User: The target is uroporphyrin-III C-methyltransferase from Hyphomicrobium sp. GJ21.

Target sequence: MPRKSVPVSHLRLKRAYEPAAPEDGMRILVDRLWPRGISKKKASLDEWEKEIAPSTELRQWFDHDPERWTEFQRRYRSELQDHVDILDHIRALARKQTVTLVYSAHDEKHNDAVVLKDVLMEENKSSR

Starting binder: QRYYYYQQMRIYRYLYRLLERGKKLSPEEEALYEQSEEVWDEFLEIPEEEMTEEDREYRRKYYQ

A model of the two together, with the target as the first chain:
């Protein structure tokens, strides 16, 4: 039997500054540092996977230049190869239930969580 | 009481910014970071109706 893929509806993104909701399912913070100004109670997180976040060096390099988005994605994907255990953990959860990746970045389209979601969804199709 | 909160919030923000820059914290700084984080978490849960204007100013200043 082929390995089950993560249903697209099971893996979501949500900014930490938006209120938690029951439809979020499991809420996993994927930032290296805690989001400023949010209490633990309001964040309502199930897990904090800080090691899956981009290295501090990569984040600092990217932080100031939207023209670096393409190269950021390439370098972050390379870093994620060292965290297959965390990726597989999140995939296993997402196969069973809704998982929401919580992030604090202002730009909802060009941030590390977007790349992480793409990588999580790719495991069943291309990687060998 | 409030003075202690404001002191701890300043410490937390300072140490948080060091971590943002990739700096390593000494063991003493790590202990202060953990302590100040707990105080900051507690401060964030103060009901809005119980906050003074000074509290709101500190929250606004250190929220980002």
């Amino acid at each position: 039997m082929p390995r089950k893929s993560v249903p697209v509806s099971h893996l979501r993104l949500k900014r930490a500054y938006e209120p938690a909701a029951p439809e979020d399912g499991m809420r996993i913070l994927v930032d290296r540092l805690w989001p400023r100004g949010i209490s633990k109670k309001k964040a309502s997180l199930d897990e904090w996977e800080k090691e899956i976040a981009p290295s501090t060096e990569l984040r600092q390099w990217f932080d100031h230049d939207p023209e670096r988005w393409t190269e950021f994605q390439r370098r972050y994907r390379s870093e994620l190869q060292d965290h297959v255990d965390i990726l597989d953990h999140i995939r296993a959860l997402a196969r069973k239930q809704t998982v929401t990746l919580v992030y604090s970045a202002h730009d909802e389209k060009h941030n590390d969580a977007v790349v992480l979601k793409d990588v999580l969804m790719e495991e069943n199709k291309s990687s060998r | 009481q409030r003075y202690y909160y404001y002191q701890q919030m300043r410490i937390y923000r300072y140490l948080y910014r060091l971590l943002e820059r990739g700096k390593k914290l000494s063991p003493e700084e790590e202990a202060l970071y953990e302590q100040s984080e707990e105080v900051w978490d507690e401060f964030l849960e103060i009901p809005e109706e119980e906050m003074t204007e000074e509290d709101r100013e500190y929250r606004r200043k250190y929220y980002q």

All structures and effects on binding here are computed, not measured.

Consider Y16R/E20K in the binder. Does it raise, lower or preserve predicted binding?

Reply: It lowers predicted binding sharply. Binder Tyr16 starts against target Leu33, Trp34 and Arg36 and hydrogen-bonds to the Trp34 backbone. Binder Glu20 also meets Leu33, and its backbone bonds to target Arg59 and Gln60. The mutant cannot be placed reliably, perhaps because it loses the ring and brings two positive charges near Arg36. The starting design remains the running best.

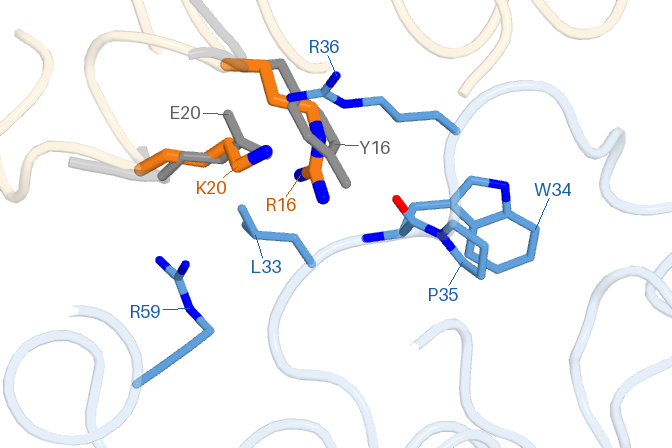
Y16R/E20K laid onto the earlier pose near target Leu33, Trp34, Arg36 and Arg59, with old side chains gray, new ones orange and target residues blue. In every panel, a dashed line is a polar contact in that particular model; a bond that most other predictions lack is treated as absent in the text.

User: Is E45A/Q64R likely to be harmful to binding?

Reply: Yes, it is predicted to be harmful. Binder Glu45 hydrogen-bonds to target Ser39 and rests against Lys41, whereas alanine only grazes Ser39. Binder residue 64 makes little contact in either form, so the lost bond and negative charge are the likelier cause. Neither edit is kept.

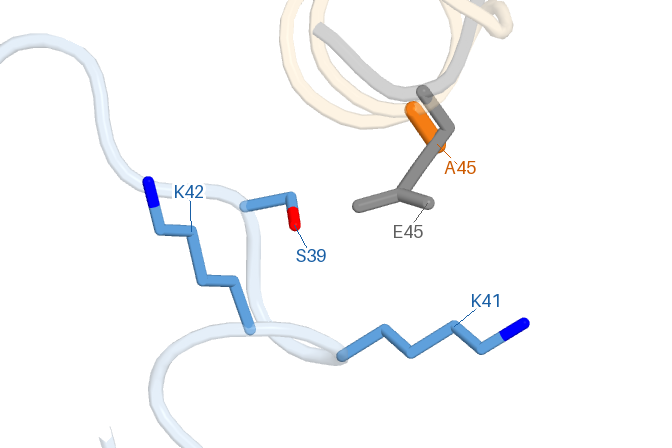
E45A beside target Ser39, Lys41 and Lys42.

User: Does the L44R/Y63L mutant lose or gain predicted affinity relative to the running best?

Reply: It loses a great deal of predicted affinity and is dropped. Binder Leu44 lies across target Gly37, Ile38 and Ser39, and binder Tyr63 also covers Gly37. With both replaced, no dependable pose emerges. A charged arginine may suit this uncharged patch poorly, but the two effects cannot be separated.

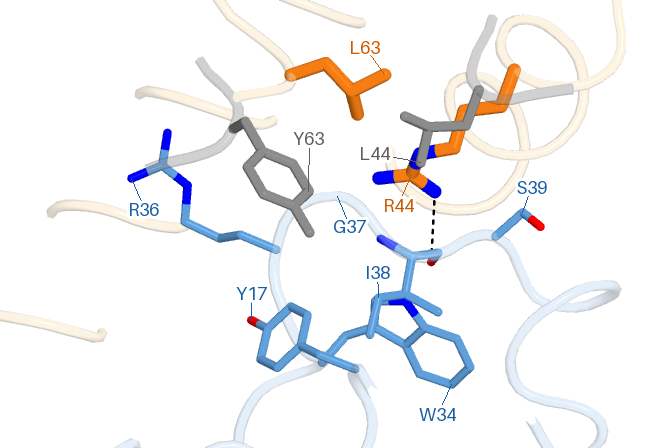
L44R/Y63L with target Arg36, Gly37, Ile38 and Ser39.

User: Does L44F/E45Y do anything to modelled binding at all?

Reply: Yes, it weakens modelled binding, so the running best stands. The binder sits differently, with its Phe44 against target Trp34 and Trp48 and its Tyr45 making no lasting contact. The new aromatic packing apparently fails to make up for the old hold around target Ser39.

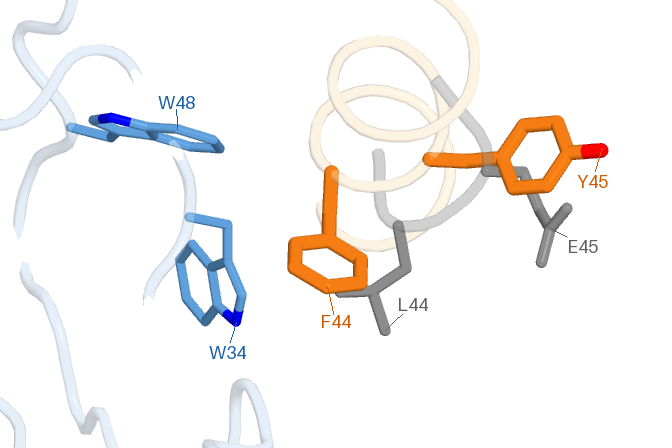
L44F/E45Y near target Trp34 and Trp48, with the old binder laid onto the new pose.

User: Would Y12F/L44V be considered an affinity-maturing change?

Reply: No, predicted affinity stays about flat, and the edits are not adopted. The pose shifts here too. Binder residue 12 goes from brushing target Trp34 to lying against Lys40 and Lys41, while binder Val44 meets target Trp34 and Trp48. This says little about how valine would fit the leucine's original site.

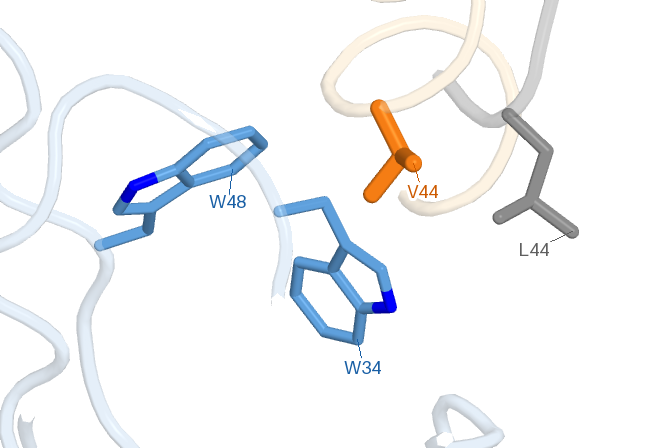
L44V near target Trp34 and Trp48, with the old binder laid onto the new pose.

User: Consider Y16L/E45M. Does it raise, lower or preserve predicted binding?

Reply: It lowers predicted binding greatly and is discarded. No convincing arrangement is found. Leucine cannot reproduce the tyrosine's hydrogen bond to the target Trp34 backbone, and methionine is a poor substitute for the acid bonded to target Ser39. Either loss could contribute.

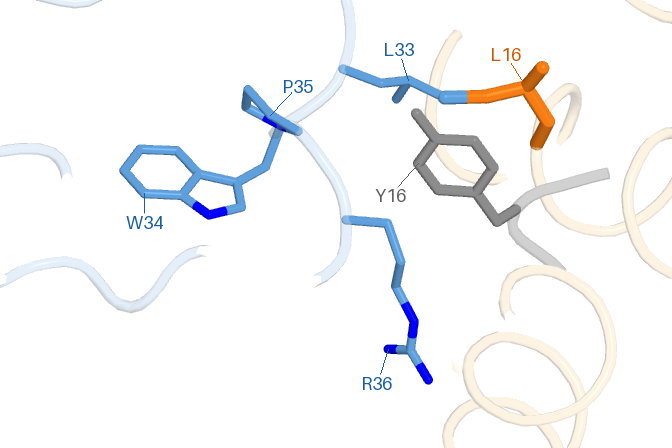
Y16L beside target Leu33, Trp34, Pro35 and Arg36.

User: Is R21H/W40Y likely to be harmful to binding?

Reply: No, it is predicted to be beneficial, and it becomes the running best. Binder residue 21 bonds to target Gln60 through its own backbone, which histidine does too. Binder Trp40 only skims target Gly37, while Tyr40 hydrogen-bonds to that glycine's backbone. The new hydroxyl is a plausible source of the gain, though the edits come together.

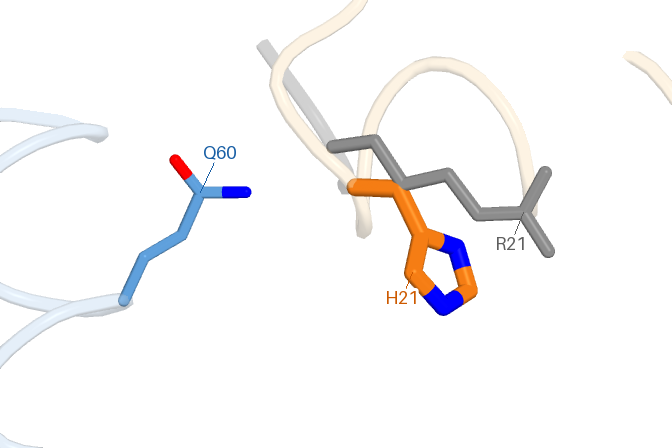
R21H beside target Gln60.

User: Does E20T/L44M lose or gain predicted affinity against this running best?

Reply: It loses predicted affinity heavily and is not kept. In the running best, binder Glu20 forms a salt bridge with target Arg36 as well as touching Leu33. Threonine is shorter and uncharged, and flexible methionine may cover target Gly37 to Ser39 less snugly than leucine. The mutant has no trustworthy pose to confirm either idea.

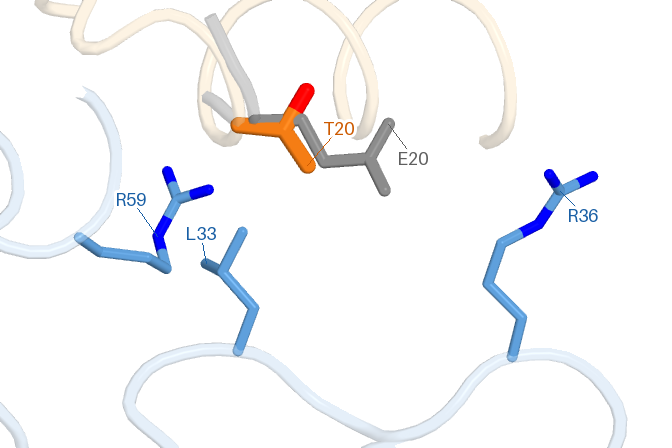
E20T with target Leu33, Arg36 and Arg59.

User: Does L44E/Y62E do anything to modelled binding?

Reply: Yes, it weakens modelled binding severely, and both edits are dropped. Binder Glu44 still lies on target Gly37, Ile38 and Ser39, and binder Glu62 adds a salt bridge to target Arg36. The cost of stripping water from a charge at the leucine's site may outweigh that bridge.

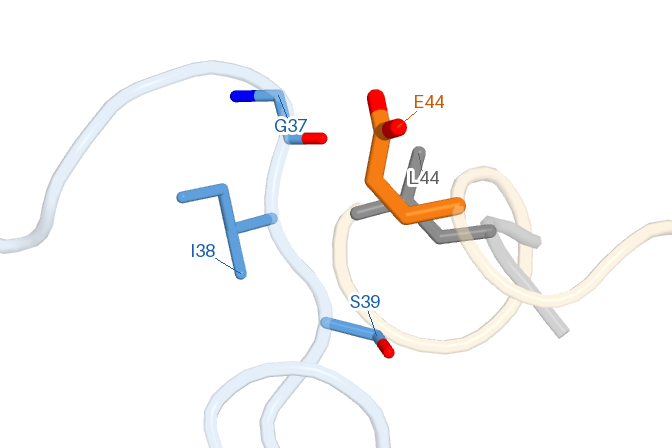
L44E against target Gly37, Ile38 and Ser39.

User: Would E37Q/E45R count as affinity-maturing?

Reply: No, it erodes predicted affinity and is set aside. Binder Arg45 loses the hydrogen bond to target Ser39 and puts a positive charge near Lys41, probably a poor match. Binder Gln37 only brushes target Trp34 and Trp48. Elsewhere, binder Glu38 gains a salt bridge to target Lys40, but binder Tyr16 loses its packing against Trp34.

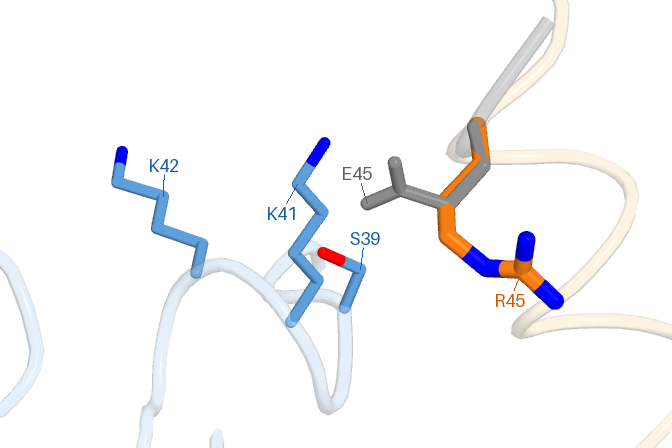
E45R near target Ser39, Lys41 and Lys42.

User: Consider E45H/Y63S. Is predicted binding raised, lowered or preserved?

Reply: Predicted binding is much lower, so the running best is unchanged. The mutant cannot be positioned with confidence. Histidine removes the acid beside target Ser39 and Lys41, and serine removes the ring over target Gly37, which may loosen two holds on the same loop.

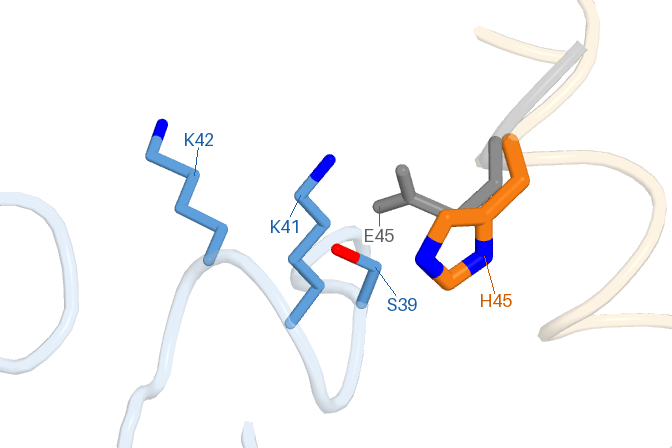
E45H near target Ser39, Lys41 and Lys42.

User: Is E37Y/L44I likely to harm binding?

Reply: Yes, harm is predicted, and the pair is not kept. Binder Tyr37 gains packing against target Trp34 and Lys40, and binder Glu38 pairs with that lysine. However, binder Ile44 holds only target Ile38 and Ser39, losing Gly37. Isoleucine branches closer to the backbone than leucine, so shape may matter here as well as hydrophobicity.

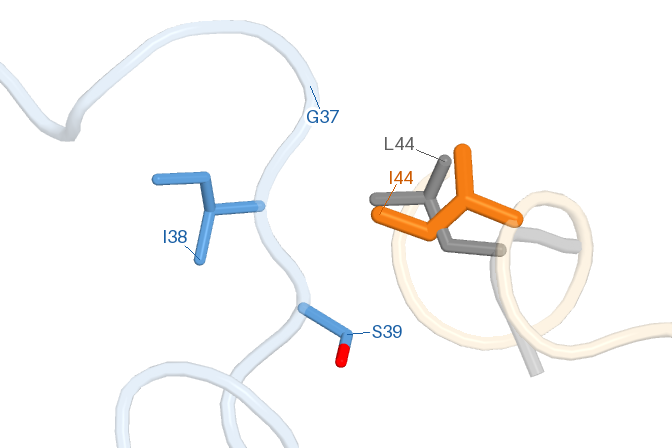
L44I with target Gly37, Ile38 and Ser39.

User: Does the Y62Q/Y63T mutant lose or gain predicted affinity?

Reply: Neither gain nor loss is predicted, and the running best stays. Binder residue 62 has no stable contact either way, and binder Thr63 still rests on target Gly37, suggesting that a ring is dispensable there. Binder Tyr16 loses its packing against target Trp34 without an evident net cost.

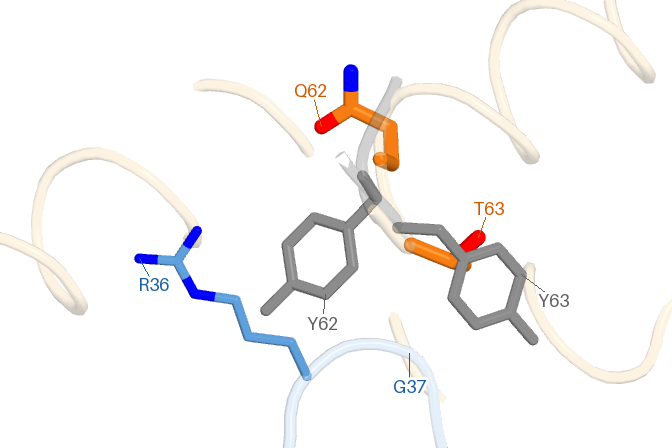
Y62Q/Y63T near target Arg36 and Gly37.

User: Does H21R/Y63T do anything to modelled binding?

Reply: Yes, it strengthens modelled binding and becomes the running best. Binder residue 21 returns to arginine, keeping its backbone bond to target Gln60. Binder Thr63 now makes a backbone-to-backbone hydrogen bond with target Gly37. That may help, but the same threonine brings no gain alongside Y62Q, so it cannot take sole credit.

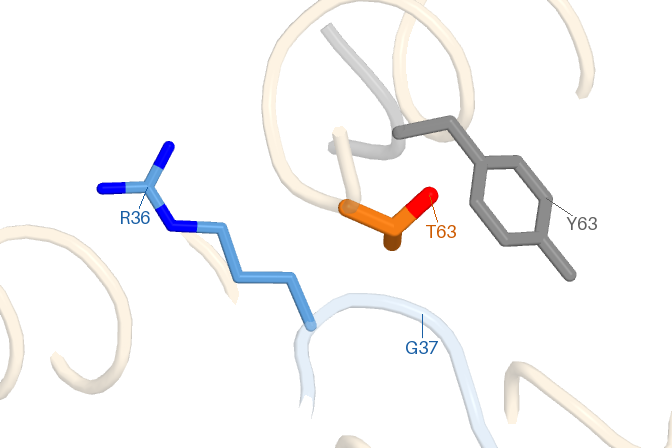
Y63T beside target Arg36 and Gly37.

User: Would Y5I/E45D be considered affinity-maturing?

Reply: Yes, it matures predicted affinity, and both edits join the running best. Binder Asp45 keeps the hydrogen bond to target Ser39 and the contact with Lys41, while binder residue 5 has no persistent target contact. The shorter acid may hold that bond with less flexibility, but the contacts do not clearly explain the gain.

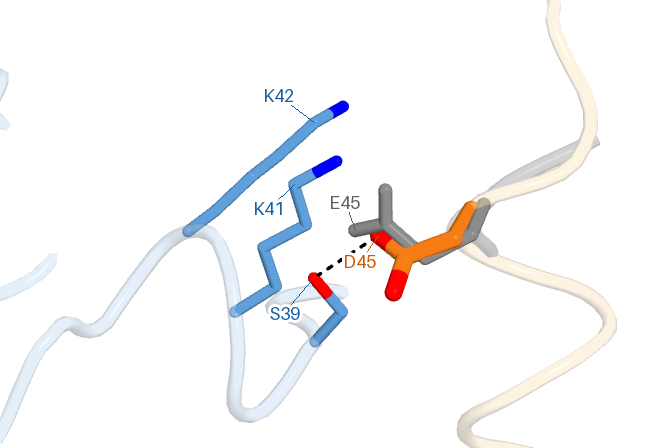
E45D with target Ser39, Lys41 and Lys42.

User: Consider Y3E/Y12Q. Does it raise, lower or preserve predicted binding?

Reply: It roughly preserves predicted binding and is not adopted. Binder residue 3 makes no regular contact. Binder residue 12 trades a faint touch on target Trp34 for a hydrogen bond to Arg36, which binder Tyr40 and Tyr62 now also engage. Meanwhile, binder Glu20 and Glu37 lose their salt bridges to target Arg36 and Lys40, respectively. The gains and losses seem to cancel.

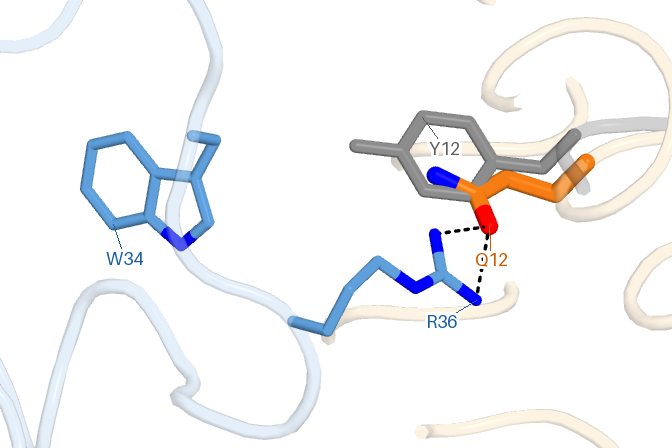
Y12Q near target Trp34 and Arg36.

User: Is Q1S/Y12Q likely to be harmful to binding?

Reply: No, it is predicted to be neutral, leaving the running best in place. Binder residue 1 has no settled contact, and binder Gln12 again bonds to target Arg36, with the same gains and losses elsewhere. Seeing this with a different partner edit suggests that Y12Q drives the exchange.

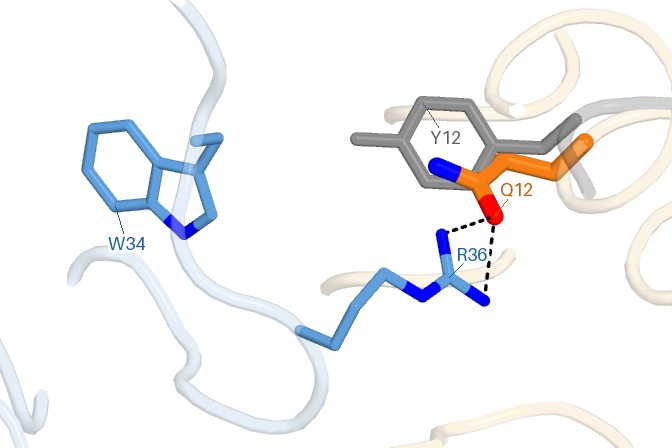
Y12Q beside target Trp34 and Arg36.

User: Which design is best overall, and what does this target want from a binder?

Reply: The best carries Y5I/W40Y/E45D/Y63T. It is predicted to bind far better than the start, with a confidently modelled interface.

Its sequence is: QRYYIYQQMRIYRYLYRLLERGKKLSPEEEALYEQSEEVYDEFLDIPEEEMTEEDREYRRKYTQ

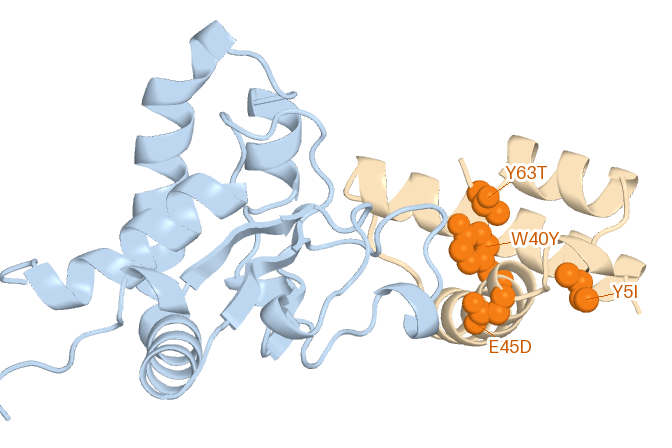
The whole final complex, with the target pale blue, the binder pale orange and side chains that differ from the start as orange spheres.

The predictions favor a binder that grips the target loop from Leu33 to Ser39 and offers acids to the basic residues in and beside it. On the binder's first helix, that means Tyr16 for ring packing and a bond to the target Trp34 backbone, hydrophobic Leu19 against target Leu33, and Glu20 paired with target Arg36. Binder position 21 reaches target Gln60 through its backbone with either arginine or histidine.

On the binder's second helix, they favor Tyr40 bonding to the target Gly37 backbone, Leu44 covering target Gly37 to Ser39, and an acid at 45, aspartate in the best design, bonding to Ser39. Binder Glu37 and Asp41 engage target Lys40, and the backbone of binder Thr63 also holds Gly37.

The predictions disfavor replacing binder Tyr16 or Glu20, removing the acid at 45, or putting a charge at 44, where even hydrophobic substitutes at best break even in another pose. Because every mutant carries two edits, these preferences for individual positions remain inferences.